# Designing a binder for a predicted ester cyclase

The target, a predicted ester cyclase from Pseudomonadota: MPALAARNLQPPDAGKIKEVYAPNVQWHGPLMKELYGTASVTHQTLALIGMIPDGAWLPQHICSNPCDEGGTKVAVRWIIEGHHLGYGELGKPTGERLFVMGMSHYHIINGKIVDEWVIYDHLALLAQIKLGQMEEA

The starting binder, which receives the edits: MSLREIADAFESGALSADDVDEELQGRFPRFEAIAVRPFFRSPDDPPYRDFEELIREHLRSLRELLDNGFTDEEIEELFS

Predicted starting complex, target first:
């Protein structure tokens, strides 16, 4: 299950989202961002791939517990490594190397993700771009 | 507390990861997202150690910006 959850952060795995996520999945991101359903998760995954097409999602620590409400809760601390090579929320591609830590919490019922919570180190992204651009100037 | 004082206090052990999260709450929208994430504080959440690692990485990046001449206000404006 953790490896399936990792797929939505790596190129070309966006096509596997219906296999991993429940159709009514609720996705909870930073800054109170909320997405509902596999179409929204697919769109977000494609946007991430567009910004960091060589991105590798690397789980660092994984644990799980049974859930009193049924199913399993899985927690993953991960890193993404890659380069800022495409347009998106970070603006014009800068070419800077990115190394970003994050955490994901999954609630899995009947082999499908029904809830996902994601946080990641936005400061690291901005600092790497800003400081890398200062060195190149 | 200045951003550097918060980072120093975490490194010294005077502030826990939870204390840092609380100190940063309300100063940056992106740090607020970390501060309000409940899955770190329930029996079913990831180990507290993973949360500590994320806080440590946040503070490392913050310290890099400060060491390169950014002021607290400039850092806060980057994330507004």
């Amino acid at each position: 299950m953790p490896a399936l959850a990792a797929r939505n952060l790596q190129p070309p795995d966006a096509g596997k989202i219906k296999e991993v996520y429940a159709p009514n999945v609720q996705w909870h991101g930073p800054l109170m961002k909320e997405l509902y359903g596999t179409a929204s998760v697919t769109h977000q995954t494609l946007a991430l791939i567009g910004m960091i097409p060589d991105g590798a999602w690397l789980p660092q620590h994984i644990c799980s517990n049974p859930c009193d409400e049924g199913g399993t809760k899985v927690a993953v601390r991960w890193i993404i490594e890659g380069h800022h090579l495409g347009y998106g929320e970070l603006g014009k591609p800068t070419g800077e190397r990115l190394f970003v830590m994050g955490m994901s919490h999954y609630h899995i019922i009947n082999g499908k993700i029904v809830d996902e919570w994601v946080i990641y180190d936005h400061l690291a992204l901005l600092a790497q771009i800003k400081l890398g651009q200062m060195e190149e100037a | 507390m200045s951003l550097r004082e918060i980072a120093d206090a975490f490194e010294s052990g005077a502030l826990s990861a939870d204390d840092v999260d609380e100190e940063l709450q309300g100063r940056f929208p992106r740090f607020e997202a970390i501060a309000v994430r409940p899955f770190f504080r329930s029996p079913d959440d990831p180990p507290y150690r993973d949360f500590e690692e994320l806080i440590r990485e946040h503070l490392r990046s913050l310290r890099e910006l400060l060491d390169n001449g950014f002021t607290d206000e400039e850092i806060e404006e980057l994330f507004s």

All structures and outcomes here are computed, and no binding has been measured.

## Phenylalanine 31 to arginine, aspartate 50 to arginine

Is this mutant predicted to bind better than the starting design, worse, or the same?

Prediction: Worse. Binder Asp50, in helix 3, hydrogen-bonds to target His61 and forms a salt bridge with target Arg77. Arginine loses both and brings like charges together, a plausible penalty. Loop residue Arg31 only grazes the target.

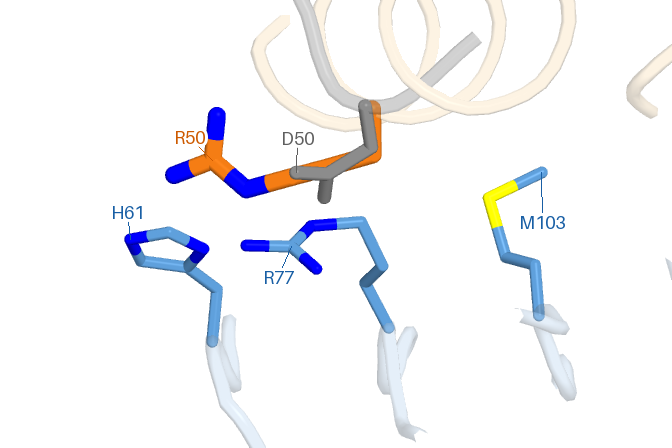
Aspartate 50 to arginine beside target His61, Arg77 and Met103, with the old side chain gray, the new orange and target residues blue. Each close-up shows one of several predicted models, with close polar atoms joined by dashes; the text follows the consensus of the predictions, so the two can differ.

## Phenylalanine 39 to methionine, aspartate 50 to glutamate

Should these edits strengthen or weaken predicted binding?

Prediction: Neither; it stays about the same. Glutamate preserves aspartate's charge, hydrogen bond and salt bridge. In the binder's loop, Met39 keeps phenylalanine's contacts with target His105 and Trp117, adding Ile119 and a backbone hydrogen bond to His105.

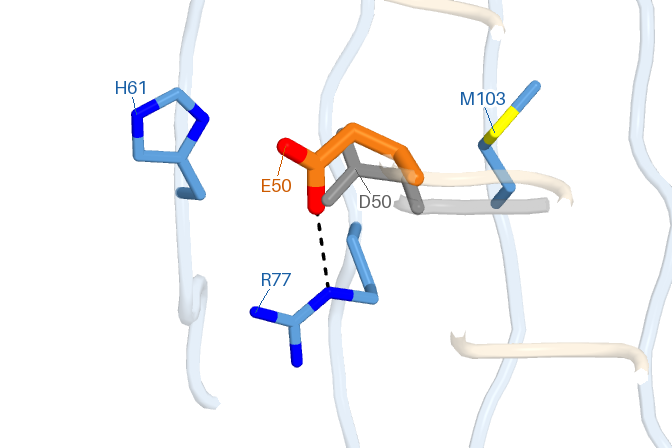
Aspartate 50 to glutamate beside target His61, Arg77 and Met103.

## Arginine 37 to glutamate, leucine 78 to isoleucine

Will the target be bound less tightly in the model?

Prediction: Yes, far less tightly, and no reliable bound arrangement emerges. Binder Arg37 has no steady target contact, while Leu78, in helix 4, rests against target Lys130. Charge reversal or branching near the helix backbone might disturb the fold, but the contacts cannot say.

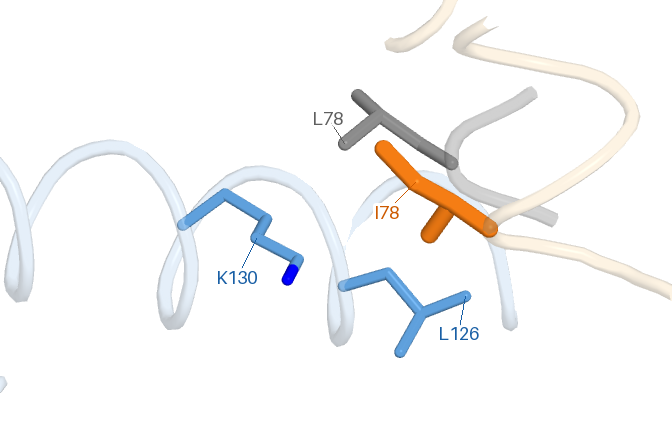
Leucine 78 to isoleucine beside target Leu126 and Lys130.

## Serine 42 to aspartate, glutamate 53 to glutamine

Is predicted binding lower or higher after these edits?

Prediction: Higher, and this mutant becomes the current lead. Binder Gln53 keeps glutamate's contact with target Arg77 and adds Met101, whose nonpolar side chain may prefer a neutral neighbor. Loop position 42 makes no steady contact either way, but neither edit is tested alone.

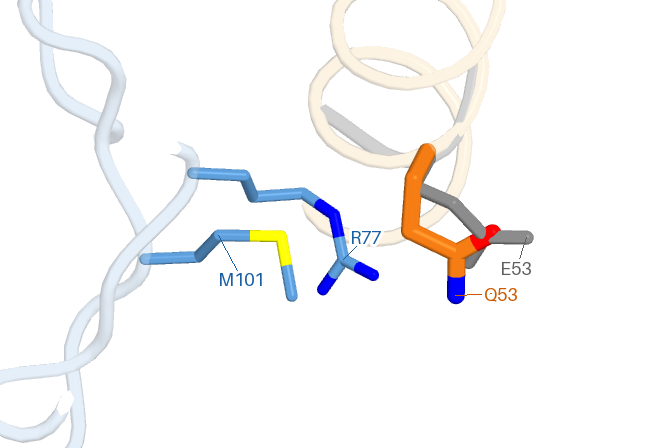
Glutamate 53 to glutamine beside target Arg77 and Met101.

## Proline 46 to leucine, phenylalanine 51 to tyrosine

True or false: this mutant is expected to outperform the current lead.

Prediction: False, they roughly tie. In binder helix 3, Leu46 trades proline's contact with target Cys63 for His61. Tyr51 stays aromatic, though it only brushes target Met103, which phenylalanine lies against.

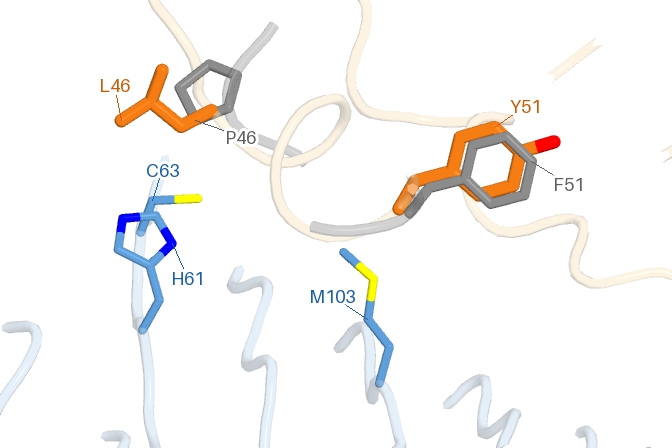
Proline 46 to leucine and phenylalanine 51 to tyrosine beside target His61, Cys63 and Met103.

## Aspartate 50 to phenylalanine, histidine 58 to alanine

True or false: these edits cost some predicted binding.

Prediction: False; binding is retained. Binder Phe50 gives up aspartate's polar bonds but spreads onto target Cys63, Ala75 and Val76, which may compensate. In helix 3, Ala58 loses histidine's contact with target Leu123 and side-chain hydrogen bond to Asp121, but keeps the backbone bond.

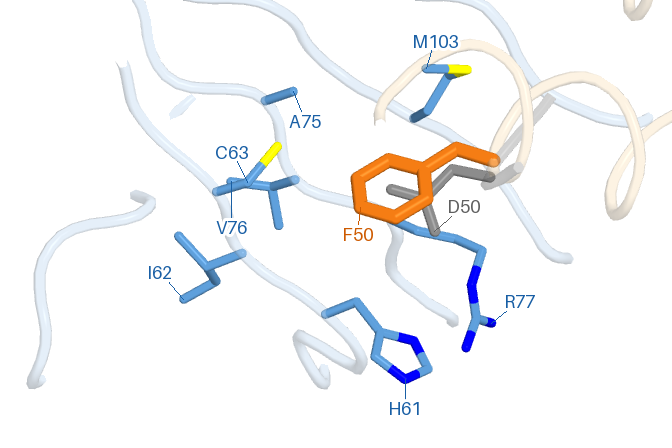
Aspartate 50 to phenylalanine beside target His61, Cys63, Ala75, Val76, Arg77 and Met103.

## Histidine 58 to arginine, leucine 65 to glutamine

How does predicted binding compare with the current lead's?

Prediction: It is worse. Binder Arg58 replaces histidine's hydrogen bonds to target Asp121 with a salt bridge. In helix 3, Leu65 covers target Leu123, Ala127 and Leu131, whereas polar glutamine reaches only Ala127. Uncovering this greasy patch may explain the decline.

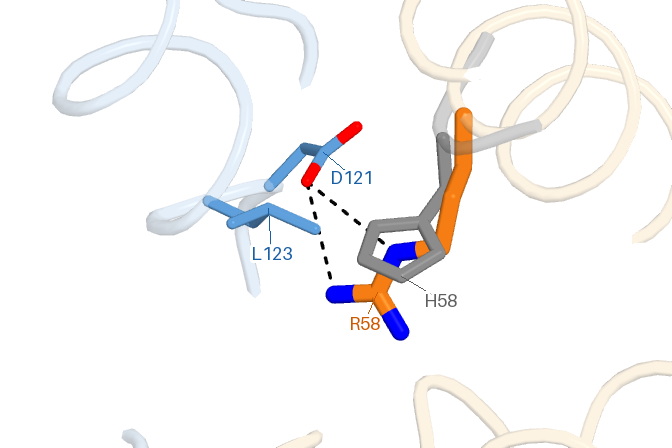
Histidine 58 to arginine beside target Asp121 and Leu123.

## Phenylalanine 39 to leucine, aspartate 50 to serine

Is this pair predicted to strengthen or weaken binding?

Prediction: To weaken it greatly, and the binder shifts position. Its Leu39 loses phenylalanine's contacts with target Lys73, His105 and Trp117. Little Ser50 forfeits aspartate's polar bonds without offering a ring's broad surface. Either loss could matter.

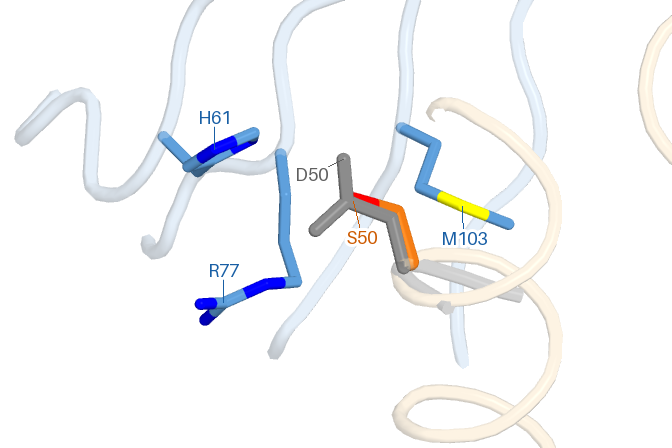
Aspartate 50 to serine beside target His61, Arg77 and Met103.

## Aspartate 50 to histidine, phenylalanine 79 to tyrosine

Is a looser hold on the target expected?

Prediction: No, about equally tight. Binder His50 lacks the salt bridge but still hydrogen-bonds to target His61 and adds Ala75 and Val76. In helix 4, Tyr79 exchanges contacts with target His122 and Leu126 for a hydrogen bond to Leu123's backbone.

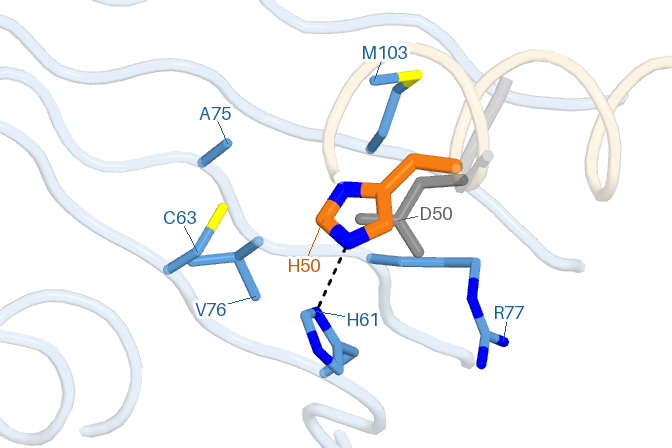
Aspartate 50 to histidine beside target His61, Ala75, Val76, Arg77 and Met103.

## Leucine 65 to isoleucine, asparagine 68 to isoleucine

Does computed binding rise or fall?

Prediction: It falls sharply, with no dependable placement of the binder. Its Leu65 and Asn68 both meet target Leu131 in the current lead. Isoleucine is hydrophobic, but branches near the backbone and may fit poorly at this end of helix 3.

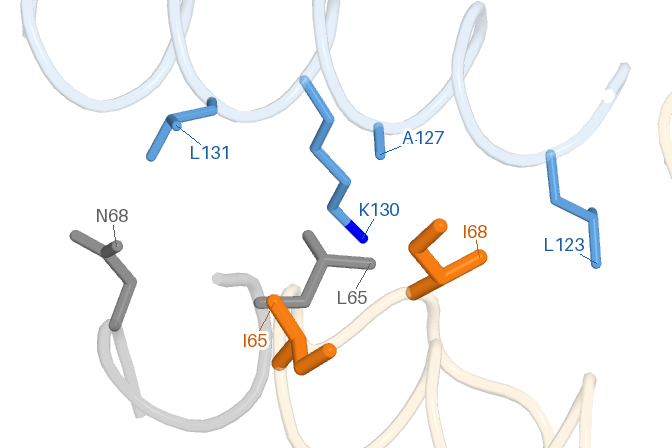
Leucine 65 to isoleucine and asparagine 68 to isoleucine beside target Leu123, Ala127, Lys130 and Leu131.

## Glutamate 57 to aspartate, serine 61 to asparagine

True or false: this mutant should beat the current lead in predicted binding.

Prediction: False, it falls far short and finds no convincing fit. Binder Glu57 lies against target Met101, and Ser61 against Leu123 and Ala124. Asparagine may crowd serine's spot, and both replacements tend to be poor helix formers, which could unsettle helix 3.

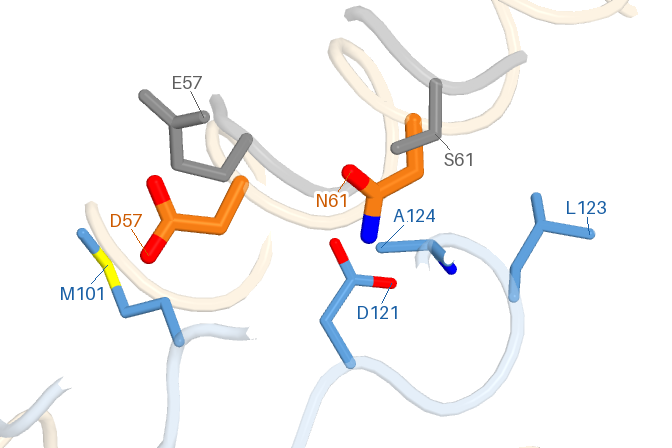
Glutamate 57 to aspartate and serine 61 to asparagine, overlaid on the earlier design's pose beside target Met101, Asp121, Leu123 and Ala124.

## Alanine 35 to asparagine, leucine 62 to methionine

True or false: modelled binding suffers after these edits.

Prediction: False; it improves, and this becomes the current lead. In the binder's loop, alanine only skims the target, whereas Asn35 hydrogen-bonds to the backbone of target Gly29. Met62, like leucine, contacts target Leu123. The new bond may help, though its effect is not isolated.

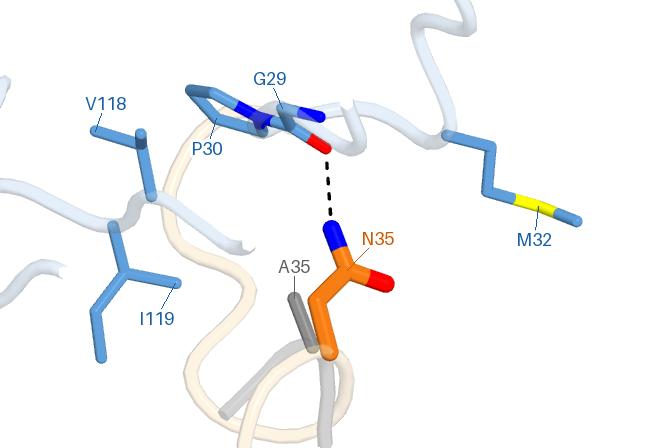
Alanine 35 to asparagine beside target Gly29, Pro30, Met32, Val118 and Ile119.

## Glutamate 32 to asparagine, phenylalanine 79 to methionine

Is predicted binding better, worse or unchanged?

Prediction: Better, so both edits join the current lead. Binder Asn32 leaves glutamate's contacts with target Pro30 and Leu31, while neighboring Phe31 settles against target Ile119 and Tyr120. Flexible Met79 keeps target Leu123 and swaps Leu126 for His122. Either rearrangement could contribute.

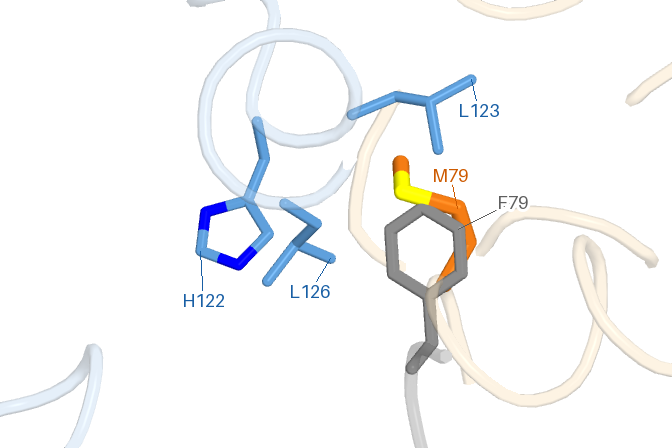
Phenylalanine 79 to methionine beside target His122, Leu123 and Leu126.

## Isoleucine 34 to glutamate, histidine 58 to valine

Do these edits strengthen or weaken computed binding?

Prediction: Neither, to any clear degree. The binder's loop loses only Ile34's faint contact with target Met32. Val58 still touches target Asp121 without histidine's hydrogen bonds, suggesting those are dispensable.

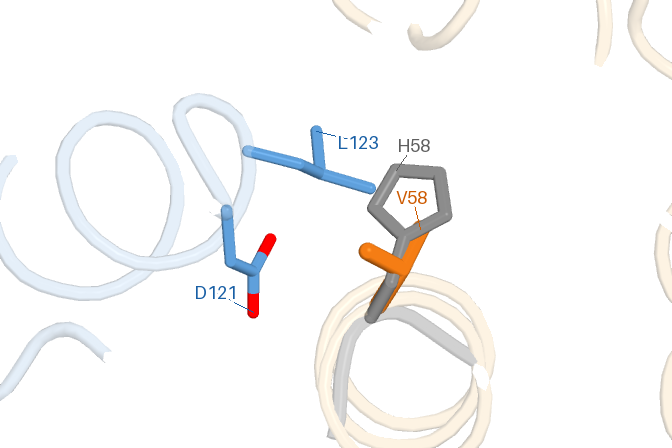
Histidine 58 to valine beside target Asp121 and Leu123.

## Phenylalanine 51 to isoleucine, glutamate 57 to serine

Is this mutant expected to bind less tightly?

Prediction: Yes, less tightly. Binder Ile51 still meets target Met103, and Ser57 keeps Met101 while adding a hydrogen bond to Asp121. However, binder Phe31 loses target Ile119, Tyr120 and Asp121, which may offset that gain.

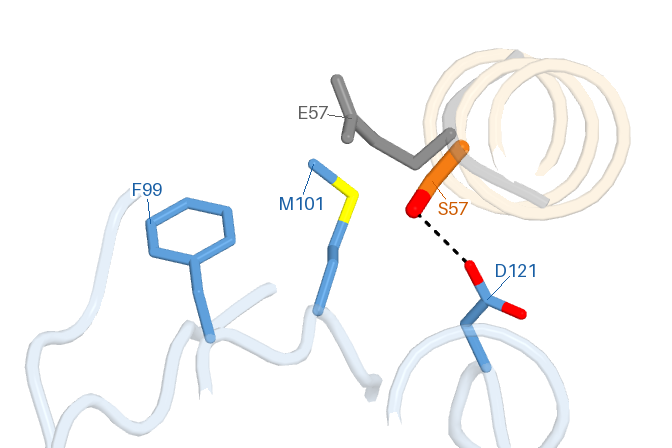
Glutamate 57 to serine beside target Phe99, Met101 and Asp121.

## Isoleucine 34 to glutamate, glutamate 57 to serine

Is modelled binding lower or higher than the current lead's?

Prediction: Essentially the same. Binder Glu34 again makes no steady contact, and Ser57 again hydrogen-bonds to target Asp121. Since serine is tolerated here, the preceding decline points toward Ile51.

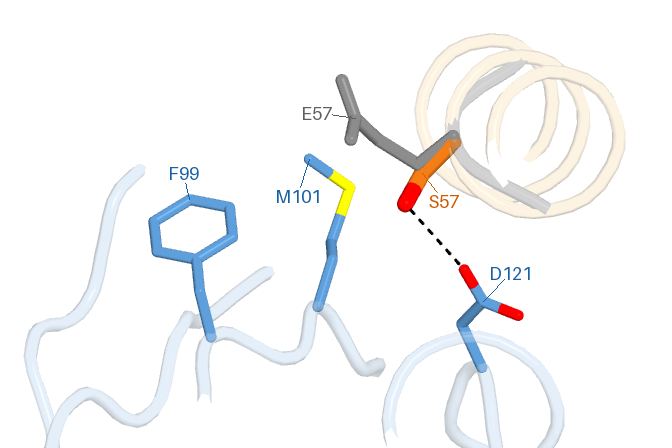
Glutamate 57 to serine beside target Phe99, Met101 and Asp121.

## Isoleucine 34 to glutamate, phenylalanine 51 to isoleucine

True or false: this mutant is predicted to surpass the current lead.

Prediction: False, it underperforms. Binder Glu34, again without steady contact, appears in two ties, while Ile51 appears in two declines, making it the likely cause. It still touches target Met103, so contacts leave the loss unexplained. With tyrosine tolerated, an aromatic ring may matter.

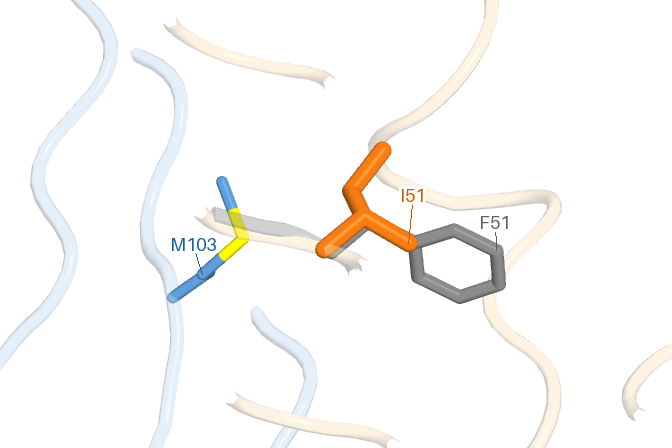
Phenylalanine 51 to isoleucine beside target Met103.

## What this target wants from a binder

The best design, predicted with a confident interface to bind far better than the start: MSLREIADAFESGALSADDVDEELQGRFPRFNAINVRPFFRDPDDPPYRDFEQLIREHLRSMRELLDNGFTDEEIEELMS

It carries serine 42 to aspartate, glutamate 53 to glutamine, alanine 35 to asparagine, leucine 62 to methionine, glutamate 32 to asparagine and phenylalanine 79 to methionine.

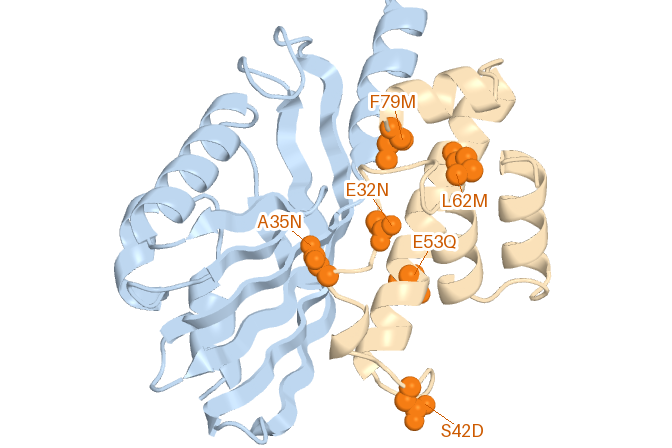
The final complex, with the target pale blue, the binder pale orange and changed side chains as orange spheres.

The predictions favor nonpolar coverage of two regions. On the target's strands, binder Phe51 and Leu54 meet Met103, while Phe31 covers Ile119 and Phe39 covers His105, where methionine also serves. On the target's helical surface, binder Leu65 and Met79 flank Leu123, with small Ser61 alongside.

Facing target His61 and Arg77, binder position 50 accepts an acid or a ring. Neutral Gln53 and hydrogen-bonding Asn35 accompany predicted gains, while positions 34 and 58 appear more forgiving.

The predictions argue most clearly against isoleucine at binder position 51. Arginine or serine at 50, leucine at 39, asparagine at 61, glutamine or isoleucine at 65 and isoleucine at 78 also look risky, although each shares the blame with a partner edit.